# Fitting an antibody around a helix tyrosine

A tyrosine on a helix of a KTSC domain-containing protein from Hyphomicrobiales sits at the heart of this site, met by both chains of an antibody Fv. Every structure and binding effect described here comes from computer prediction, not from laboratory measurement.

Target: MAAKSLVESRRAEGKCEEVLIHVRFSPNGLVNTIDKCPEKLSAQDWFYHLCYAAPRHYQVFAGGRGVFRMQRSYFEAILSQNPS

Starting heavy chain (HC) and light chain (LC): VH: EVQLVESGPALVKPTQTLTLTCSFSGFSLSDSIFRISWIRQPPGKALEWLALIMSVGTRMYITYSSSLKTRLTISKDTSKSQVVLTMTNMDPVDTATYYCARLEPIDLPITPGFELWGRGTLVTVSS VL: QPVLTQPPSASGTPGQRVTISCSGSSSNIGWYQVSWYQQVPGTAPKLLIYGNSNRPSGVPDRFSGSKSATSASLAISGLQSEDEADYYCAALDYSGGPKTVFGGGTKLTVL

A model of the two together, with the target as the first chain:
């Protein structure tokens, strides 16, 4: 089936192109580090923006850590809605 | 059908603490994602954002208006499906209609807007 | 002293196109997306536009939004008497932390 074949092709490509944005928090609850932070934004602002734009893509880990996991196309859509 | 309803006192004396409740129907605060703000509007004047409480995963995040942050506290009561705002040291200039509003949509790579609003509750501050 | 600046009033006649501007800065509209709200007196605000240019279900396509640099614009084509209302823009602002800021509002009169 053509639709299933297209999905398989995109899945293979998308799995290799999944974007992970790791975040670590300081003991005071503020963001310490976060991946792929644009130069214009503080780490805290980037985290909040991702919470607004990709809330269902966030997973919390123990030890003050978390990750946003999304397809590259989704991440690029977030970036294209916020031109520098 | 999803609804937000604000409740609280209609009249507050200066210096008292205002407590407002936003009650929900048609969705649950035990969901892993919600984003609720309080916004006020003095009679005949502009909208003023007060606070946001949001849940992302198992974490809860709160932000306040910079000018009012020392007077505001926002919290949720999951068992009652309510979000609560308190504002200390009320003054006649705080007379306004107070709204709660929910940020939507979810699951799009687009910053959401306040799509769902309560009817608002008028709070008058006078002696 | 709203962070976002809107003209306090605008006017038009039925059938015309009216635009309402919203001027911000690099800490809000320059980075974050804009939303627009319509408020008929005595009612709660209604979302017209989110994510700069997206309409929620039920909003007519004669309402459109755009953003350029640190400014945004709401356009209303085919103006109707029912469009007489107050209009507010909003955006996130990261000066002093990520917060929502509103414009001062524009009272639209339909002549």
């Amino acid at each position: 089936m053509a639709a299933k074949s297209l999905v398989e092709s995109r899945r293979a490509e998308g799995k290799c192109e999944e974007v992970l944005i790791h975040v670590r928090f300081s003991p005071n609850g503020l963001v310490n580090t976060i991946d792929k932070c644009p130069e214009k934004l503080s780490a805290q602002d980037w985290f909040y923006h991702l919470c607004y734009a990709a809330p269902r893509h966030y997973q919390v880990f123990a030890g003050g850590r978390g990750v946003f996991r999304m397809q590259r196309s989704y991440f690029e859509a977030i970036l294209s809605q916020n031109p520098s | 059908e999803v609804q937000l309803v604000e409740s609280g006192p209609a009249l507050v004396k200066p210096t008292q603490t205002l407590t407002l409740t936003c009650s929900f129907s048609g969705f649950s605060l035990s969901d892993s994602i919600f984003r609720i703000s309080w916004i006020r509007q003095p009679p005949g004047k502009a909208l003023e954002w007060l606070a946001l409480i949001m849940s992302v995963g198992t974490r809860m995040y709160i932000t306040y208006s910079s000018s009012l942050k020392t007077r505001l506290t926002i919290s949720k009561d999951t068992s009652k499906s309510q979000v609560v705002l308190t504002m200390t040291n009320m003054d006649p200039v705080d007379t306004a209609t107070y709204y709660c509003a929910r940020l939507e949509p979810i699951d799009l790579p687009i910053t959401p807007g306040f799509e769902l609003w309560g009817r608002g509750t008028l709070v008058t501050v006078s002696s | 002293q709203p962070v976002l600046t809107q003209p306090p009033s605008a006017s038009g006649t039925p059938g015309q196109r009216v635009t309402i501007s919203c001027s911000g800065s690099s800490s809000n509209i320059g980075w974050y997306q804009v939303s627009w709200y319509q408020q008929v007196p005595g009612t709660a605000p209604k979302l017209l536009i989110y994510g700069n240019s997206n309409r929620p279900s039920g909003v007519p396509d004669r309402f459109s939004g755009s953003k350029s640099a640190t400014s945004a614009s709401l356009a209303i084509s085919g103006l109707q008497s029912e469009d007489e209302a107050d209009y507010y823009c909003a955006a996130l602002d990261y000066s002093g932390g990520p917060k929502t800021v509103f414009g001062g509002g524009t009272k639209l009169t339909v002549l």

Numbering is sequential along each chain. Antibody residues carry HC or LC, and untagged ones, such as that tyrosine, Y52, belong to the target. Each variant is built on and compared with the current lead, initially the starting design.

## 1. HC 106, 109 and 112

HC CDR3 receives I to L at position 106, P to T at 109 and P to G at 112. The old residues touch R56, the Y74/A77/I78 helix patch and Y52, respectively. What follows?

Predicted binding is weaker, and the model finds no reliable placement. Removing both prolines may loosen the loop, though no replacement can be blamed individually.

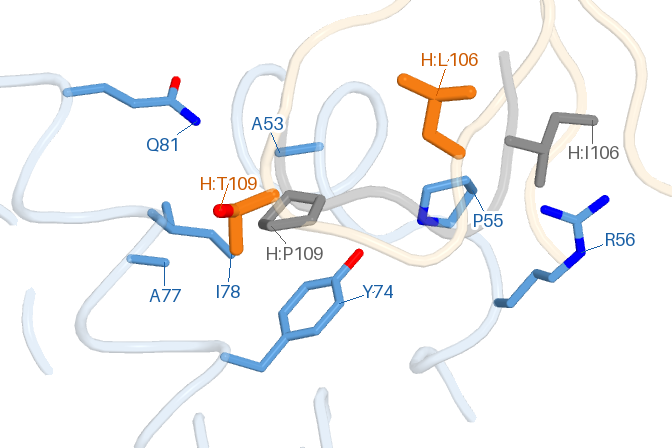
HC P to T at 109 and I to L at 106 near R56, Y74 and I78, with old side chains gray, new ones orange and target residues blue. Dashes in these pictures mark polar contacts in a single prediction; only those that persist from model to model count as bonds in the text.

## 2. HC 56, 108 and 111

HC V56 rests against C51, P55 and Y58, HC L108 hydrogen-bonds to Y74 through its backbone, and HC T111 touches Y52. How do V to I at 56, L to S at 108 and T to D at 111 fare?

The modelled interaction gets stronger, making this the current lead. HC I56 and HC S108 keep their predecessors' contacts, while HC D111 hydrogen-bonds to H49. Fuller packing or the new bond may help, but their shares are unknown.

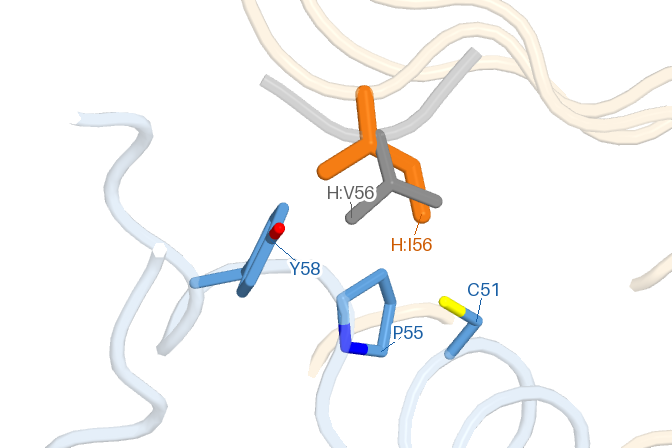
HC V to I at 56, beside C51, P55 and Y58.

## 3. HC 109 and 111, LC 31

HC P109 touches Y74 and A77, HC D111 bonds to H49, and LC W31 lies against P38, L41 and N82. What comes of P to I, D to S and W to Y at these respective positions?

The variant comes out far behind in the prediction. HC I109 keeps its neighbors and gains a backbone bond to Y74, but HC S111 has no lasting contact and LC Y31 leaves P38. Lost contact or altered loop shape could be responsible.

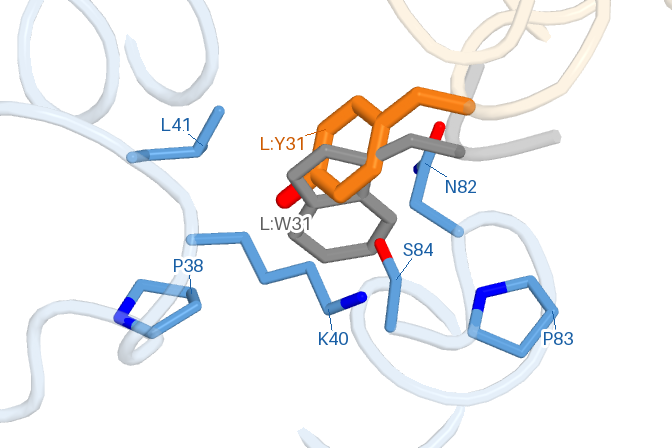
LC W to Y at 31, near P38, L41 and N82.

## 4. HC 106 and LC 98

HC I106 leans on R56, and LC P98, in CDR3, on D45 and Y48. What do I to Q at HC 106 and P to K at LC 98 do?

Predicted binding is weaker. HC Q106 only grazes R56 and Y74, and LC K98 finds no steady partner. A new salt bridge from LC K99 to D45 apparently cannot repay the lost packing.

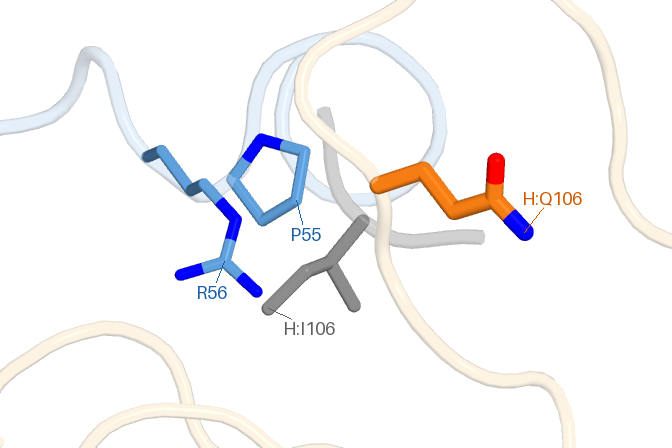
HC I to Q at 106, beside P55 and R56.

## 5. HC 35 and 109, LC 98

HC R35 bonds to the Y52 backbone, HC P109 meets Y74 and A77, and LC P98 meets D45 and Y48. What about R to Q, P to I and P to L, respectively?

The modelled interaction gets much weaker, with no dependable docking. Glutamine may be too short to reach Y52, but either lost proline could also matter.

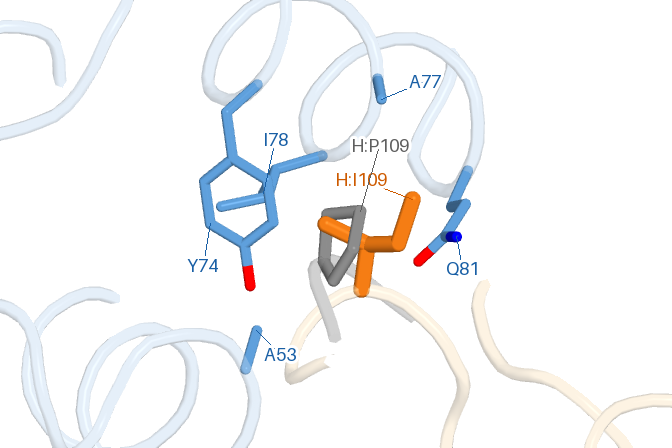
HC P to I at 109, near Y74, A77 and I78.

## 6. HC 106

HC I106 sits against R56. What happens with I to L at position 106 alone?

This variant falls behind in the prediction. Leucine still touches R56, so the contacts offer little explanation. Isoleucine branches closer to the backbone, which may suit the loop's shape.

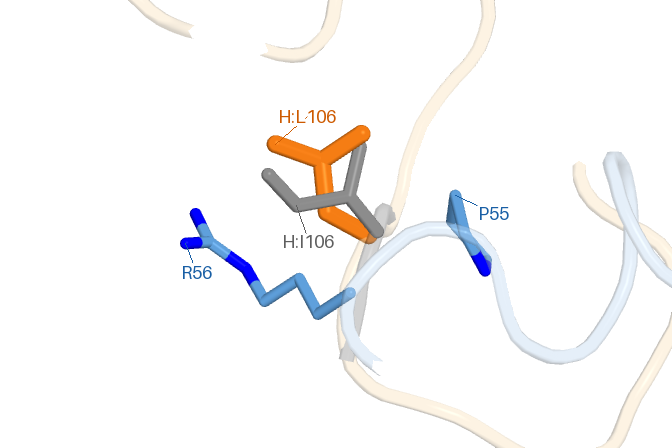
HC I to L at 106, beside P55 and R56.

## 7. HC 107

HC D107 touches R56, with which it forms a salt bridge in the starting design. What is the effect of D to N at position 107?

Predicted binding weakens. Asparagine stays against R56, but HC I106 loses that contact. Because the shape changes so little, the missing negative charge is the likely cause.

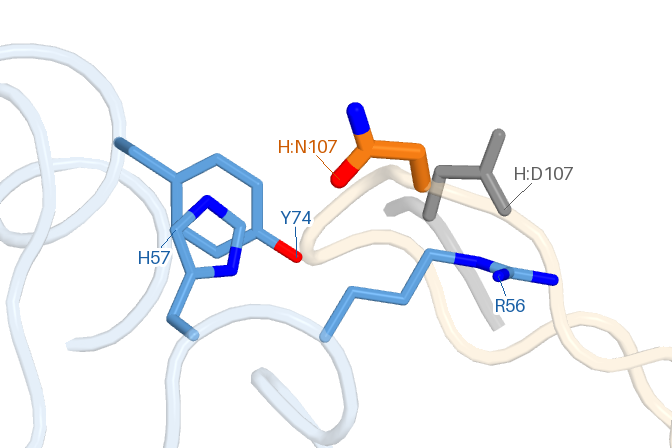
HC D to N at 107, near R56, H57 and Y74.

## 8. LC 31 and 98

LC W31 covers P38, L41 and N82, while LC P98 touches D45 and Y48. How do W to Y at 31 and P to M at 98 perform?

They come out ahead in the prediction and join the current lead. LC Y31 contacts K40, L41 and N82. LC M98 retains the packing and adds a backbone hydrogen bond to D45, plausibly because it has the amide hydrogen proline lacks. LC T100 also bonds to Y52. Neither replacement earns sole credit.

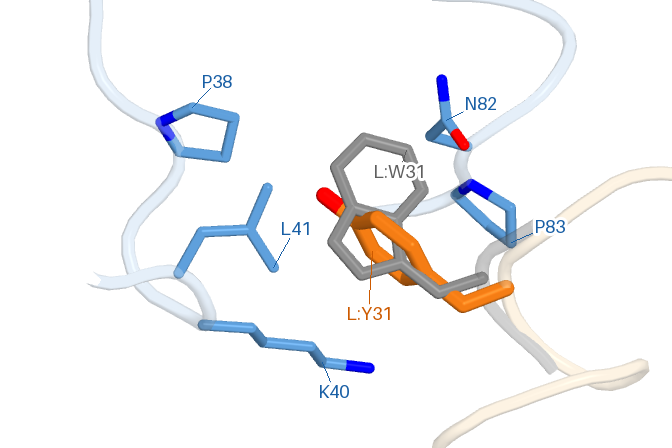
LC W to Y at 31, near K40, L41 and N82.

## 9. HC 108

HC S108 bonds to Y74 through its backbone. Where does S to W at position 108 lead?

The modelled interaction gets weaker. The backbone bond survives, but the large ring adds no packing, and LC T100 loses its bond to Y52. The bulk may shift the fit without offering anything in return.

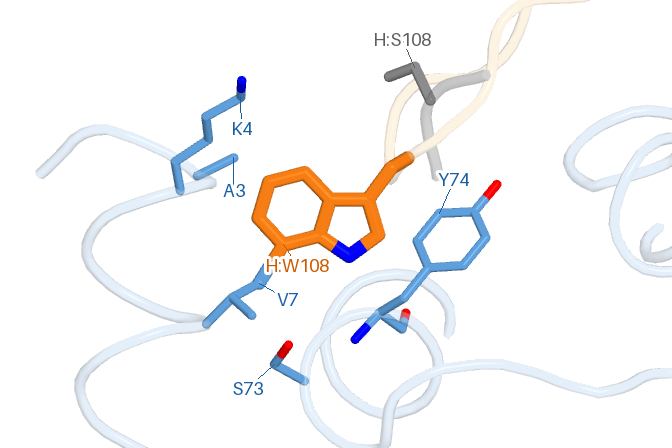
HC S to W at 108, near V7, S73 and Y74.

## 10. HC 106 and 109

HC I106 touches P55 and R56, and HC P109 touches Y74 and A77 and bonds to Q81 through its backbone. What follows I to V at 106 with P to L at 109?

Predicted binding is far weaker. Valine keeps only R56 and leucine only Y74, and the bonds from LC M98 and LC T100 disappear. A reshaped CDR3 may unsettle both chains.

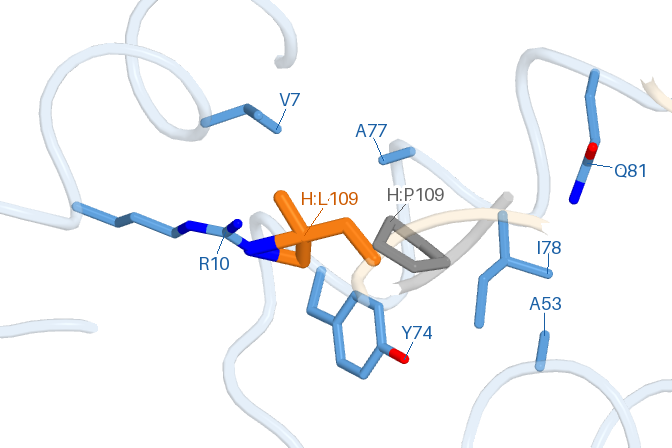
HC P to L at 109, near Y74, A77 and Q81.

## 11. HC 106 and LC 31

HC I106 meets P55 and R56, and LC Y31 meets K40, L41 and N82. How do I to A at HC 106 and Y to L at LC 31 compare?

The pair comes out behind in the prediction. Alanine hardly reaches R56, and leucine moves to Q81. Both smaller side chains seem to leave their patches uncovered.

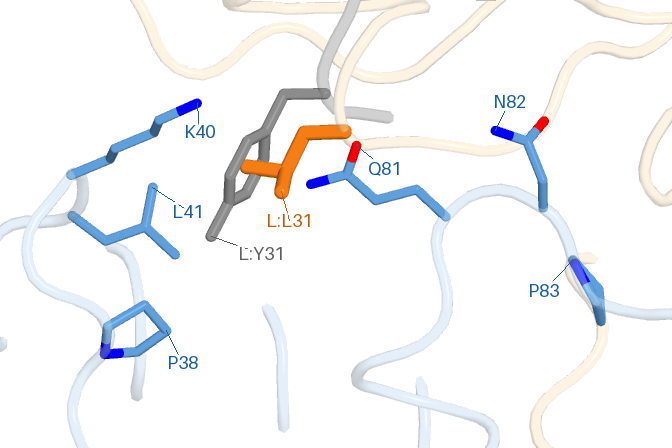
LC Y to L at 31, near K40, L41, Q81 and N82.

## 12. HC 52 and 59, LC 98

HC L52 touches Y48 and Y52, HC R59 touches F25, and LC M98 engages D45 and Y48. What results from L to W, R to V and M to L, respectively?

The modelled interaction gets far weaker, leaving no trustworthy arrangement to inspect. Tryptophan might crowd the central tyrosines, but that is a guess.

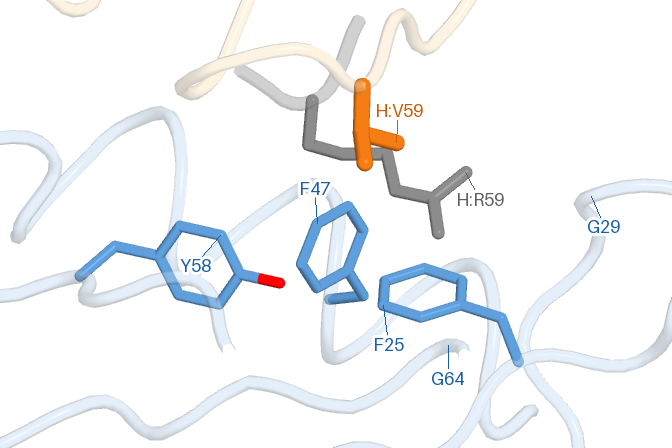
HC R to V at 59, laid onto the current lead's pose near F25, F47 and Y58.

## 13. LC 94

LC Y94 rests on L41. What does Y to L at position 94 change?

Predicted binding is weaker. Leucine still meets L41, but LC M98 loses its packing against D45 and LC T100 its bond to Y52. The ring may help position the rest of its loop.

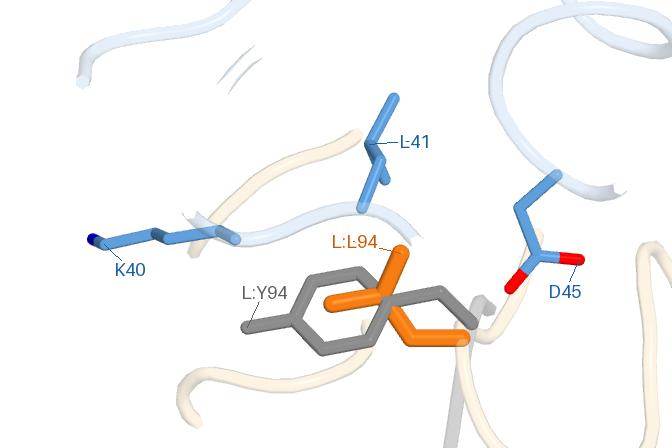
LC Y to L at 94, near K40, L41 and D45.

## 14. HC 56

HC I56, in CDR2, nestles against C51, P55 and Y58. How does I to D at position 56 fare?

It comes out behind in the prediction. Aspartate leaves C51 and only brushes P55 and Y58. This largely nonpolar patch, which accommodates valine and isoleucine, probably cannot compensate a charge for losing water.

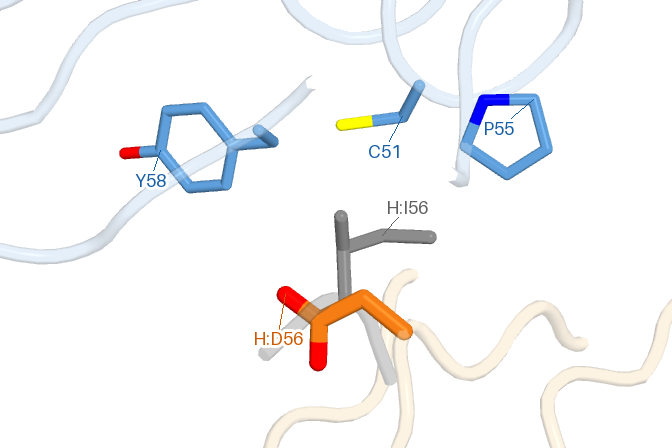
HC I to D at 56, beside C51, P55 and Y58.

## 15. LC 31

LC Y31, in CDR1, spans K40, L41 and N82. What does Y to L at position 31 do by itself?

The modelled interaction gets much weaker. Leucine loses L41 and merely skims K40, Q81, N82 and P83, suggesting that this surface needs a broad ring. Why the drop is milder in variant 11 is unclear.

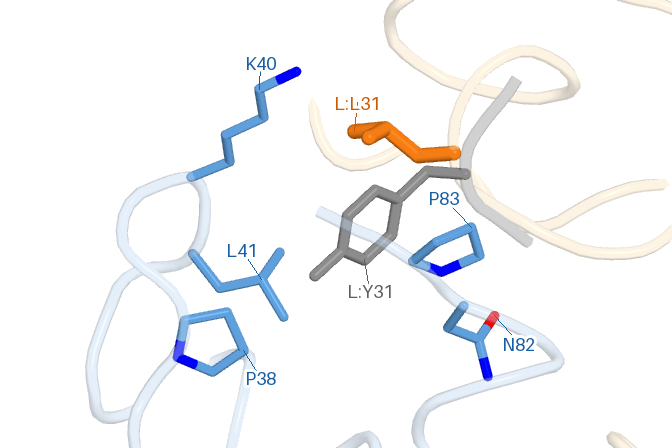
LC Y to L at 31, near K40, L41 and N82.

## 16. HC 111

HC D111 hydrogen-bonds to H49. What happens with D to L at position 111?

Predicted binding is stronger, and this becomes the current lead. Leucine gives up the bond and lies against Y52, while HC P109 regains I78 and HC Y61 shifts from Y48 to Y58. Covering the tyrosine with a nonpolar side chain seems worth more than the polar contact.

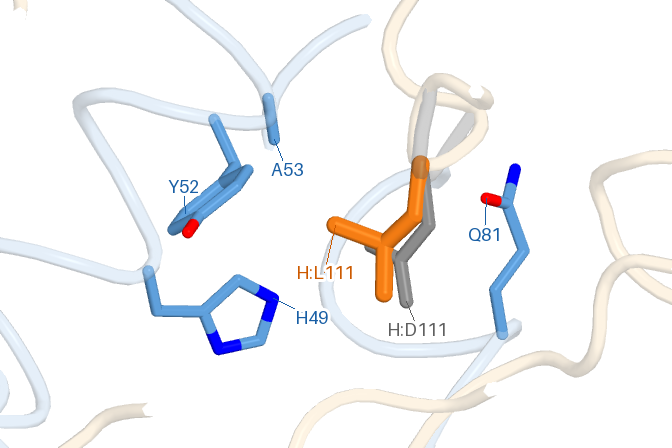
HC D to L at 111, near H49, Y52 and A53.

## 17. HC 106 and 109, LC 98

HC I106 touches R56, HC P109 touches Y74, A77 and I78, and LC M98 touches D45, Y48 and H49. What comes of I to V, P to I and M to L, respectively?

The variant lands far behind in the prediction. HC V106 keeps R56, but HC I109 loses I78, and LC L98 loses H49 while retaining the backbone bond to D45. Similar greasiness apparently does not substitute for shape, though the effects cannot be separated.

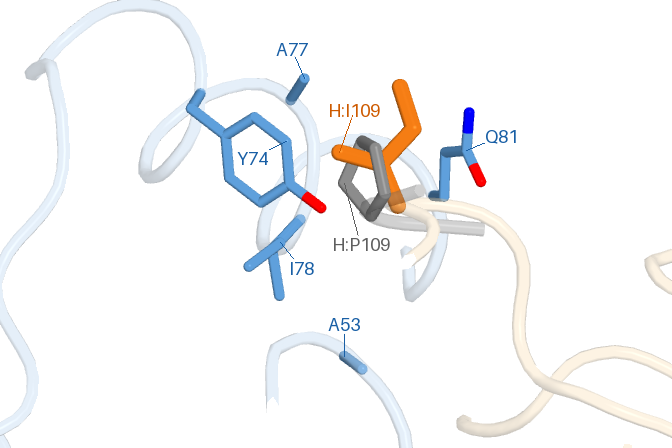
HC P to I at 109, near Y74, A77 and I78.

## What this target wants

Variant 16 is the best overall, with a confidently modelled interface and far stronger predicted binding than the start. It carries HC I56, HC S108, HC L111, LC Y31 and LC M98.

Final sequences: VH: EVQLVESGPALVKPTQTLTLTCSFSGFSLSDSIFRISWIRQPPGKALEWLALIMSIGTRMYITYSSSLKTRLTISKDTSKSQVVLTMTNMDPVDTATYYCARLEPIDSPILPGFELWGRGTLVTVSS VL: QPVLTQPPSASGTPGQRVTISCSGSSSNIGYYQVSWYQQVPGTAPKLLIYGNSNRPSGVPDRFSGSKSATSASLAISGLQSEDEADYYCAALDYSGGMKTVFGGGTKLTVL

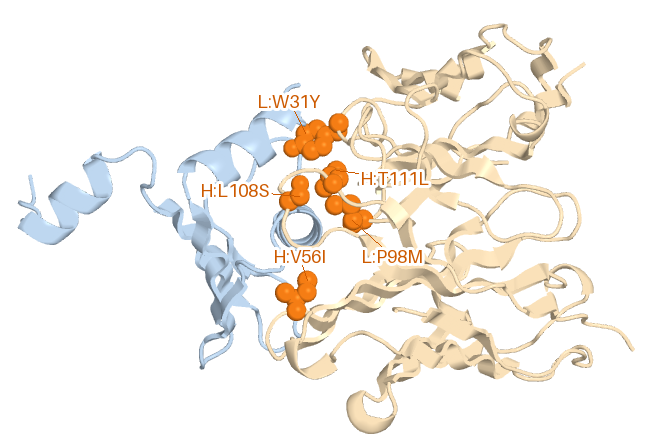
The final complex, with the target pale blue, the antibody pale orange and side chains that differ from the start as orange spheres.

The predictions favor nonpolar cover around Y52, especially leucine at HC 111, alongside HC L52, HC P112 and LC L92, with HC R35 bonding to the target backbone. They also favor a branched nonpolar residue at HC 56 for C51, P55 and Y58, isoleucine at HC 106 and a negative charge at HC 107 beside R56, and aromatic rings at LC 31 and LC 94 near L41.

Methionine at LC 98, against D45, Y48 and H49, and proline at HC 109, against Y74, A77 and I78, also look preferable, though neither position is changed alone. Every variant lacking that proline falls behind in the prediction.

The predictions argue against aspartate at HC 56, tryptophan at HC 108, leucine in place of either LC ring, and even conservative replacements at HC 106 or HC 107.